# Binding Ta0767 across a strand edge and a helix

How do you grip a surface that mixes exposed backbone, small nonpolar patches and charged side chains? On the UPF0150 protein Ta0767, the edge of a β-strand lies beside a helix, with acidic and basic groups scattered around them. A binder has to fit that shape while compensating the polar groups it takes out of water.

The target sequence: MKYTVIITKDEDGYYVVNVPALPGCFTQGKTKKEALINIKEAIRAYIESLKKHNEKIPRDNAEEITVHA

The starting design, a 94-residue minibinder: MEPVAELKTRSGIHLEIYRFENGFGRSLVIVIYDEKTKARTAVAFLESSFERFLRLGIKIGREVGFSPELVKQLFDAAKDNAYDPTPSDFELLN

Structure prediction before any mutation:
């Protein structure tokens, strides 16, 4: 299963990651690699919690758009 | 997989703690779920970075409808129970 993530740097230089399809699913890391490992774990736990409570698992519906600027 | 610890308040707020080991050490994912509103947050953090992740958890929890006081209470409970869990007999949090 694939999910689009958004990676941003905060004011302290940490990488903050969130998952648009999974509201409230977040992490941060000192490096991008660390943050990406942590968000995979957050996604797995989020989905297990959804299953545990008989909730629908949201699908990723993000799209890439090419623009010329 | 199963959480290593679970707690539930009388108002229907669930705390579910998942434990992982990875190349950066021991980490937790703390899931807070309100059964009434369906609000959910899952924050993953390395054990060594608890205070920083608590700040992130409060910020994100507020965005999905959790008070800072509740988030702090649940994160503190998660820290206390993640690597030396008592039996899952914590059924009442405010």
């Amino acid at each position: 299963m694939k999910y689009t993530v958004i990676i941003t740097k905060d004011e302290d230089g940490y990488y903050v990651v969130n998952v648009p399809a999974l509201p409230g699913c977040f992490t941060q890391g000192k490096t991008k690699k660390e943050a990406l490992i942590n968000i995979k774990e957050a996604i797995r736990a989020y989905i297990e919690s959804l299953k545990k409570h008989n909730e629908k698992i949201p699908r990723d519906n993000a799209e890439e758009i090419t623009v010329h600027a | 997989m199963e959480p290593v610890a679970e707690l539930k308040t009388r108002s229907g707020i669930h705390l579910e703690i998942y434990r992982f080991e990875n190349g950066f050490g021991r980490s937790l994912v703390i899931v807070i779920y309100d059964e009434k509103t369906k609000a959910r947050t899952a924050v993953a953090f390395l054990e060594s970075s608890f205070e920083r992740f608590l700040r992130l958890g409060i910020k994100i929890g507020r965005e999905v409808g959790f008070s800072p006081e509740l988030v702090k209470q649940l994160f503190d409970a998660a820290k206390d129970n993640a690597y030396d869990p008592t039996p899952s007999d914590f059924e009442l949090l405010n």

All structures and binding effects described here are computed, and none has been tested in an experiment. Each candidate is built on and compared with the template, meaning the best design so far.

## The binder's sheet and the target's helix

What happens with F20->H/A44->W? The candidate ranks lower than the starting design. In the template, F20 on the binder's second strand lies against target E41 and R44. Binder A44, on the fourth strand, makes backbone hydrogen bonds to target F26 and T27 and tucks its methyl group against N38 and A42. Tryptophan may be too large for that space, but the candidate cannot be placed reliably on the target, and either change could be responsible.

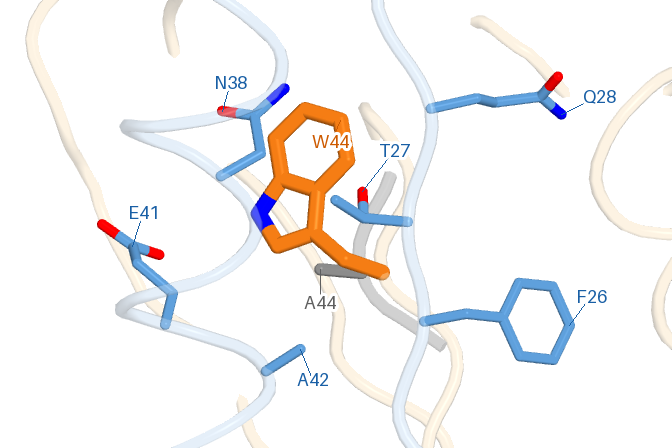
A44->W, with the old side chain in gray, the new one in orange, and target F26, T27, Q28, N38, E41 and A42 in blue. These views use one predicted model apiece and draw its polar contacts as dashes; the text follows the consensus of the predictions, so the two can differ.

How does F20->N/R52->Y fare? It is computed to be unfavorable. R52, on the binder's first helix, forms salt bridges with target D10 and D12, rests against Y14 and hydrogen bonds to Q28. Tyrosine lacks the charge for those bridges, while asparagine at position 20 offers less packing surface than phenylalanine. Both are plausible costs, although the new binding geometry is uncertain.

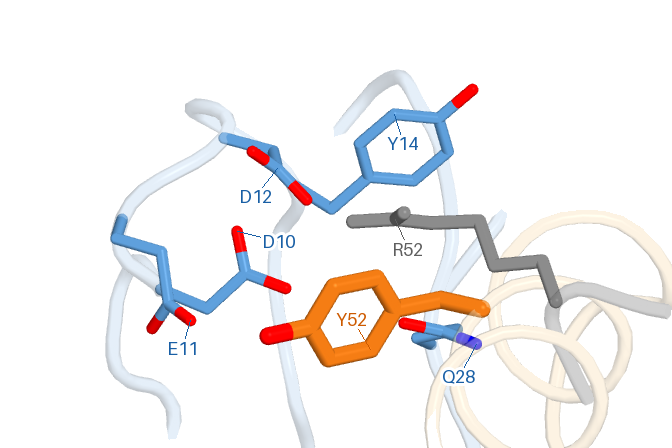
R52->Y, with the candidate laid onto the template's pose, near target D10, E11, D12, Y14 and Q28.

What about E6->Q/F20->E? This pair ranks lower. E6, on the binder's first strand, makes a salt bridge with target K52 that neutral glutamine cannot reproduce. A glutamate at position 20 might attract target R44, but it would also sit near the like charge of E41. No dependable complex emerges to show which effect matters.

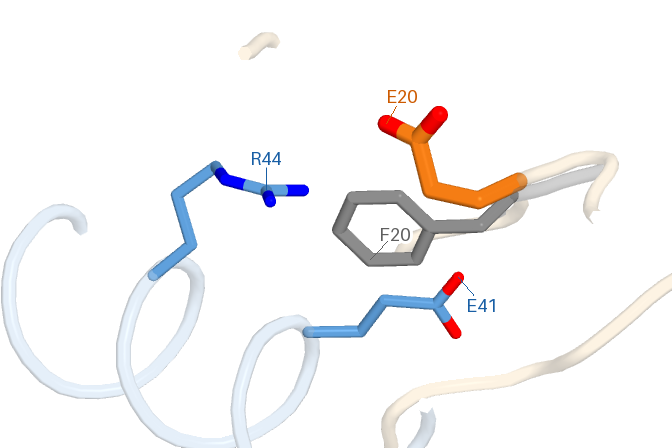
F20->E beside target E41 and R44.

Where does F20->D/F45->L land? It ranks lower, again with no trustworthy binding geometry. Binder F45, on the fourth strand, only grazes target T27, whereas F20 rests against the target helix. Trading that ring for a short acid near target E41 looks costly, though F45 could also matter to the binder's own fold. The starting design remains the template.

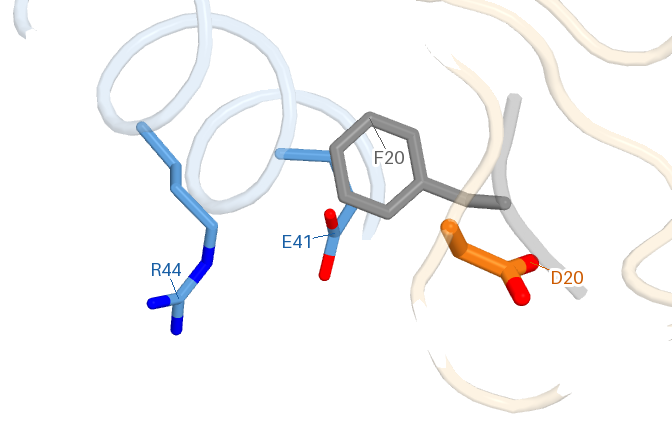
F20->D with target E41 and R44.

## A binder loop and the central strands

What does G23->E do on its own? It ranks far higher and becomes the template. Glycine in this binder loop has no lasting contact with the target. Glutamate reaches the beginning of the target helix, forming a salt bridge with K33 and lying against I37. The likely advantage is that its charged tip and its short hydrocarbon stem each find a suitable neighbor. The gain comes despite binder E16 losing contact with target K52.

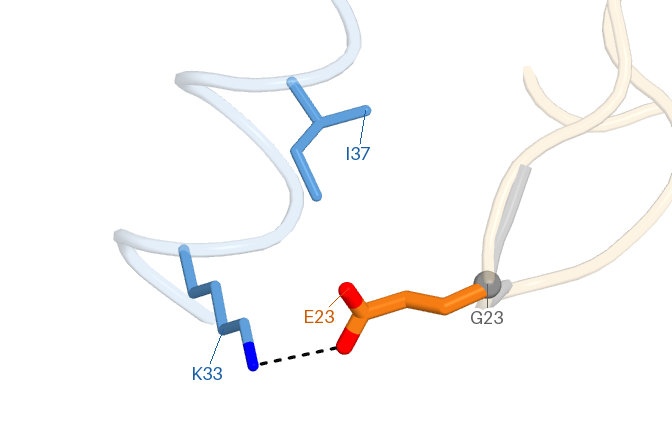
G23->E next to target K33 and I37.

How does A44->G/L46->A compare? Trimming these two fourth-strand side chains is computed to be unfavorable. Glycine keeps the backbone hydrogen bonds to target F26 and T27 but has no methyl group to meet N38 and A42. Alanine at position 46 falls short of target E34, which leucine touches. Lost packing is a reasonable explanation, though this pair alone cannot say which loss counts.

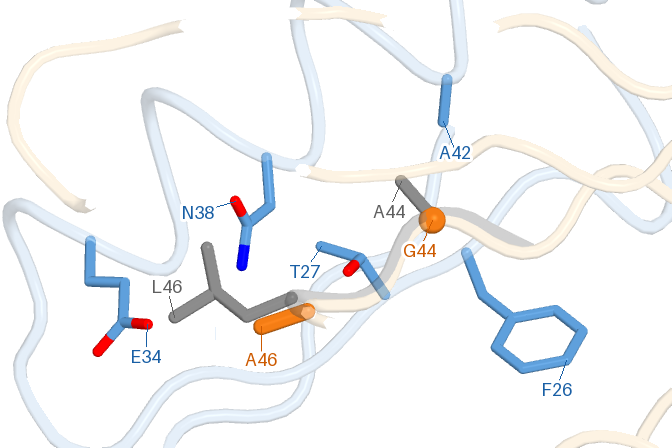
A44->G/L46->A with target F26, T27, E34, N38 and A42.

And V29->M/V64->S? The candidate ranks lower. V29, on the binder's third strand, fits against target E41, A42 and A45, while the longer methionine misses A42. Serine at position 64 in the binder's helix gives up a faint contact with target G24. Some packing appears elsewhere, but binder M1 and Y18 stop packing against target E48, and binder N22 loses its hydrogen bond to E41. The sheet may be sitting differently on the helix.

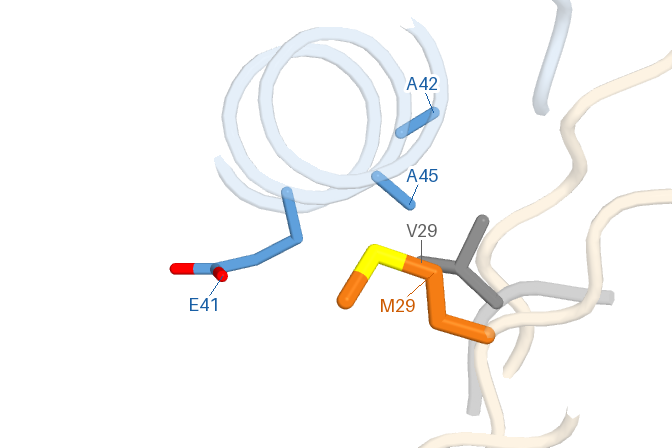
V29->M facing target E41, A42 and A45.

What comes of A44->M/F53->L? It ranks far lower. Methionine puts a long side chain where alanine fits between the target's strand and helix, and leucine replaces a ring on the binder's helix that touches target T27 and Q28. Crowding at position 44 is plausible, but the modeled complex is too uncertain to confirm it.

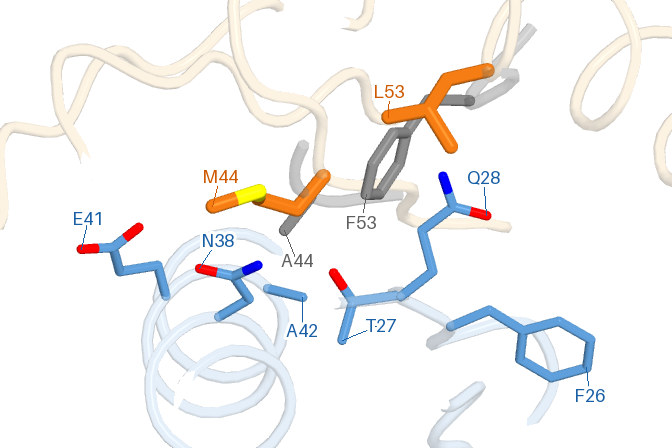
A44->M/F53->L among target F26, T27, Q28, N38, E41 and A42.

How does the interface respond to A44->K/R52->F? The pair is computed to be strongly unfavorable. Lysine gains a hydrogen bond to target N38 and a salt bridge with E41, but the backbone bonds to F26 and T27 disappear. Phenylalanine at position 52 still touches target Y14 and Q28, without arginine's hydrogen bonds or its bridges to D10 and D12. The new contacts apparently cannot repay the combined loss of strand pairing and charge pairing.

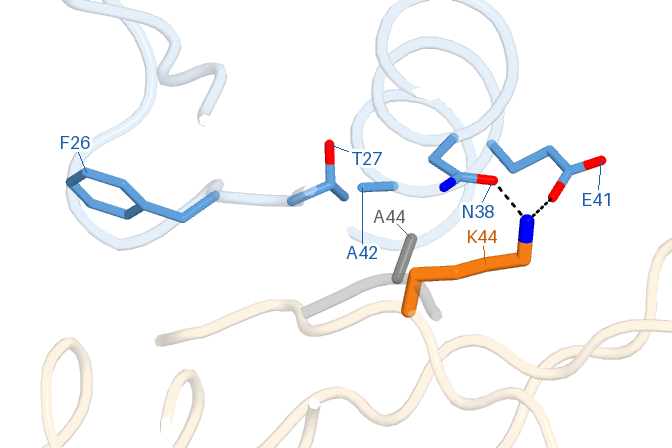
A44->K with target F26, T27, N38, E41 and A42.

## The ends of the target helix and the surface between

What is the effect of Y18->F/Y33->I? The candidate ranks lower. On the binder's second strand, phenylalanine preserves Y18's contacts with target A45 and E48. On the third, isoleucine still touches target H53 but loses Y33's packing and hydrogen bond with E55. Binder T41 also loses its hydrogen bond to the backbone of target G24. The contacts point toward position 33, without clearing position 18.

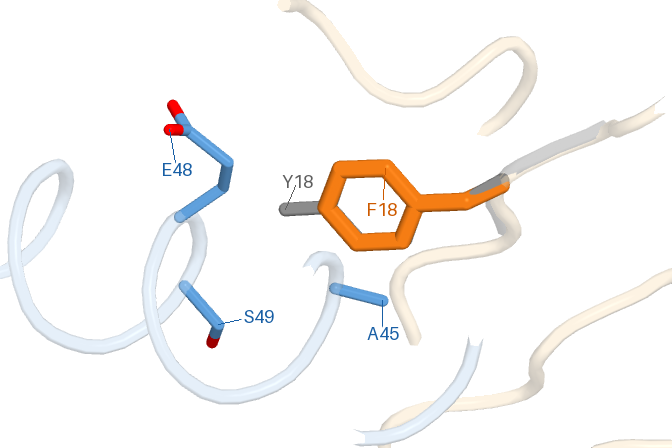
Y18->F near target A45, E48 and S49.

What about Y33->L alone? It too ranks lower. Leucine keeps the contact with target H53 but has no hydroxyl to offer E55. Elsewhere, binder T41 comes away from target G24, and binder R52 stops packing against target Q28. In this template, tyrosine seems useful for its polar contact and perhaps for how it seats the rest of the binder.

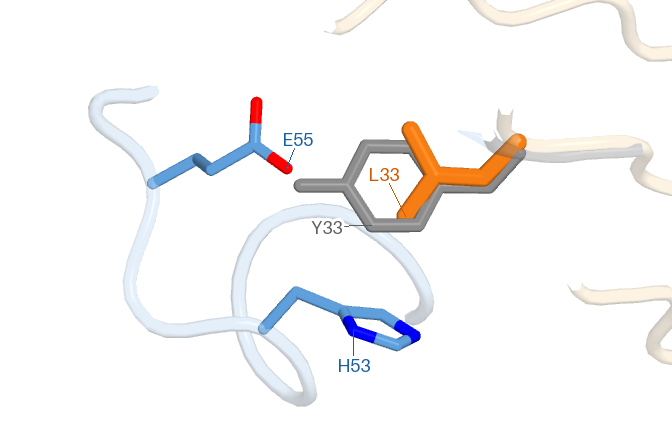
Y33->L beside target H53 and E55.

Where does V43->I/S49->K rank? It ranks higher, and both changes join E23 in the template. Binder position 43, on the fourth strand, only brushes target F26 with either side chain. In the following loop, serine has no stable target partner, whereas lysine forms a salt bridge with target E34. Binder V31 also gains contact with target S49, while binder T41 and F53 lose contacts with target G24 and T27, respectively. The charge pair is an appealing explanation, but neither change is tested alone.

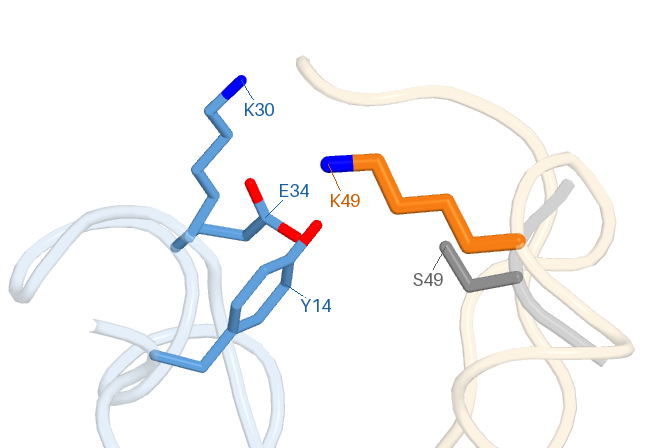
Binder S49->K near target Y14, K30 and E34.

What does F20->I/A44->F bring? It is computed to be highly unfavorable, and no reliable bound arrangement is found. Isoleucine replaces the flat ring lying against target E41 and R44, while phenylalanine adds bulk at the paired strand. The result fits a size limit at position 44, though the change at position 20 may contribute.

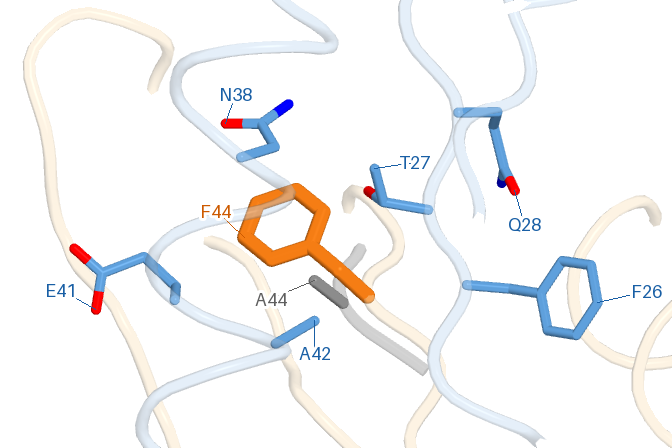
A44->F among target F26, T27, Q28, N38, E41 and A42.

How does Y33->L fare on the current template? This time it ranks higher and is carried forward. Here Y33 touches only target H53, so leucine can keep that contact with no E55 hydrogen bond to forfeit. Binder P3 gains contact with target K52, while binder R52 loses packing against target D12. The reversal suggests that a side chain's worth depends on what it is doing in a particular template.

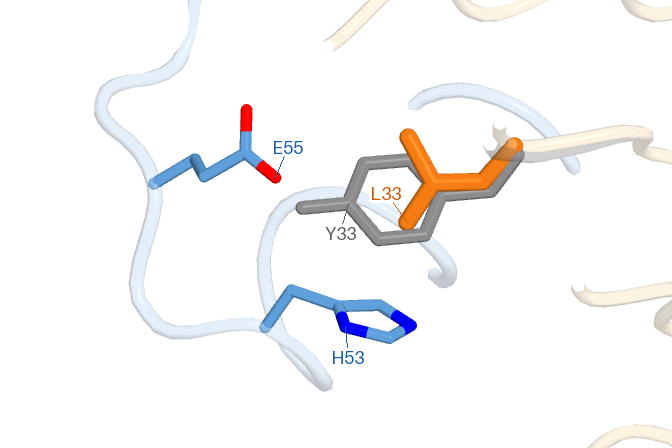
Y33->L with target H53 and E55.

What follows from V29->T/K49->Q? The candidate ranks far lower. Threonine resembles valine in shape, but it brings a hydroxyl to the nonpolar patch at target A42 and A45 and loses contact with E41. Binder K49 by now only skims target Y14, and its replacement gains a hydrogen bond to target E34, so a broken salt bridge does not explain the drop. Binder P3 also leaves target K52. Burying a polar group at position 29 is a likely cost, although it is not isolated.

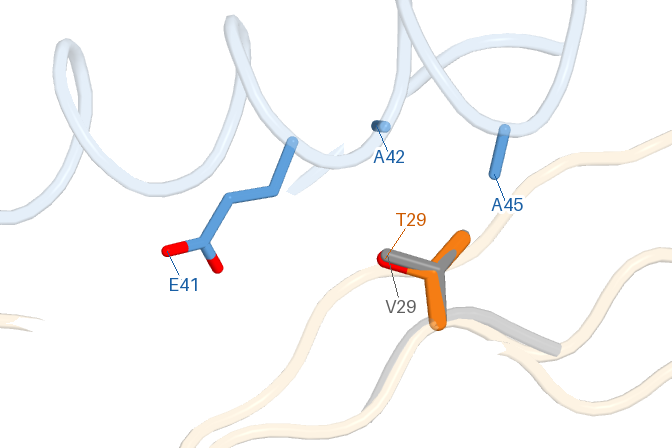
V29->T against target E41, A42 and A45.

## Along the target's edge strand

What happens with T41->L/F53->A? The pair is computed to be favorable and enters the template. The local contacts do not explain why: fourth-strand position 41 is marginal to the interface before and after, and alanine gives up most of F53's contact with target T27 and Q28. Packing appears elsewhere, between binder M1, H14 and R52 and target R44, H53 and D12, respectively, so the whole binder may settle differently.

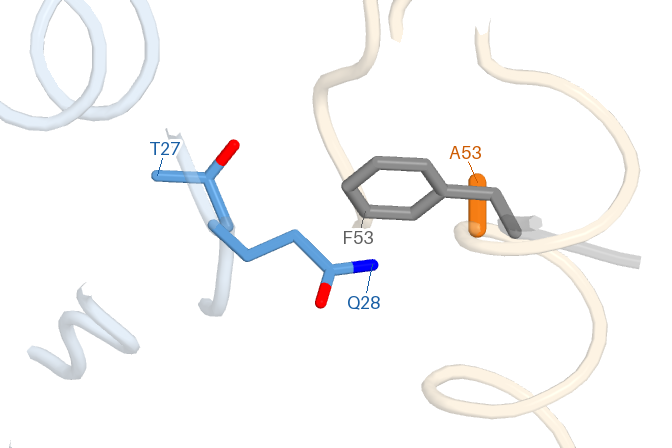
F53->A beside target T27 and Q28.

Does A44->S make a difference? It ranks about level with the template, which keeps alanine. Serine preserves the backbone bonds and the packing against target N38 and A42, and adds hydrogen bonds to T27 and the backbone of N38. These may simply repay the cost of removing its hydroxyl from water.

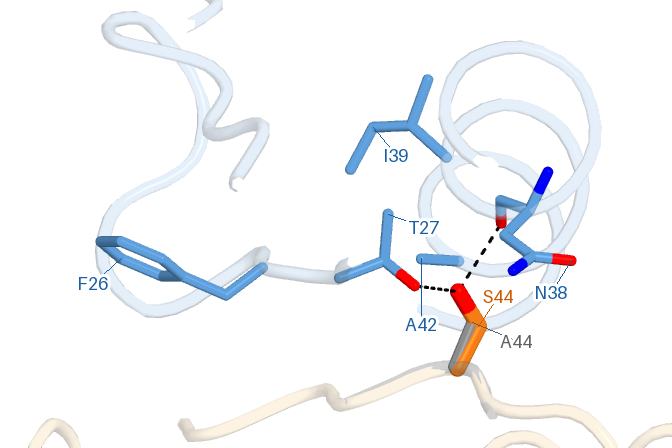
A44->S with target F26, T27, N38, I39 and A42.

And A44->G by itself? The ranking is essentially unchanged, and alanine stays. Glycine loses the packing against target N38 and A42 but holds the backbone bonds to F26 and T27, which appear to matter more than the methyl group. This also casts suspicion on L46->A in the earlier A44->G/L46->A pair, although the template has changed since then.

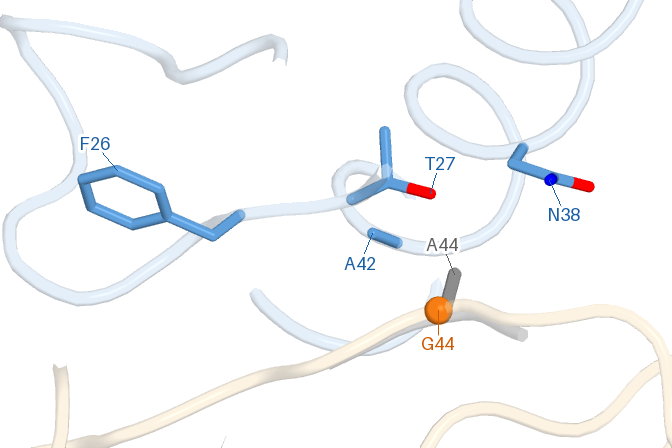
A44->G with target F26, T27, N38 and A42.

## The whole interface

The best design carries G23->E/Y33->L/T41->L/V43->I/S49->K/F53->A. It ranks far higher than the start, and its interface is predicted with confidence.

Its sequence: MEPVAELKTRSGIHLEIYRFENEFGRSLVIVILDEKTKARLAIAFLESKFERALRLGIKIGREVGFSPELVKQLFDAAKDNAYDPTPSDFELLN

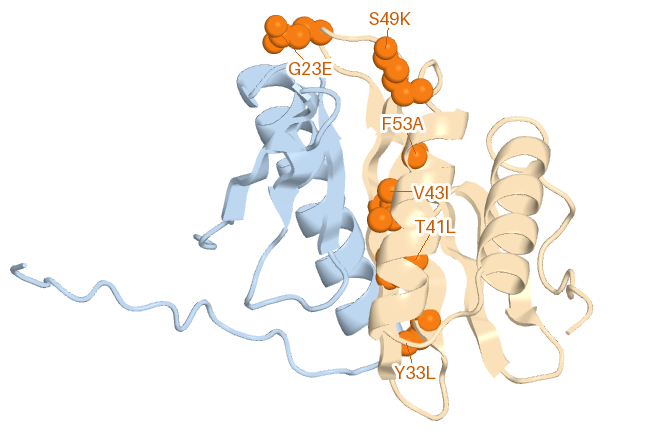
The final complex, with the target in pale blue, the binder in pale orange and the side chains that differ from the start as orange spheres.

The predictions favor a binder that pairs its backbone with the target's strand edge, here through binder A42 and A44 against target G24 and F26. Position 44 is best kept small. Alanine, serine and glycine rank alike, while every candidate with a large residue there ranks lower, always alongside a second change. Against the target helix, the favored designs keep nonpolar side chains at binder F20, V29 and L46, also on the evidence of paired changes.

Around that center, the predictions favor complementary charges. The clearest case is binder E23 opposite target K33. The best design also keeps binder R52 against target D10 and D12, binder E6 against target K52, and binder R40 against target E55. Position 33 depends on context, with tyrosine preferred where it bonds to target E55 and leucine where only H53 is in contact. The changes to avoid, as modeled, are bulk at position 44, polar replacements at positions 20 and 29, loss of the positive charge at position 52, and new side-chain contacts that come at the expense of backbone pairing.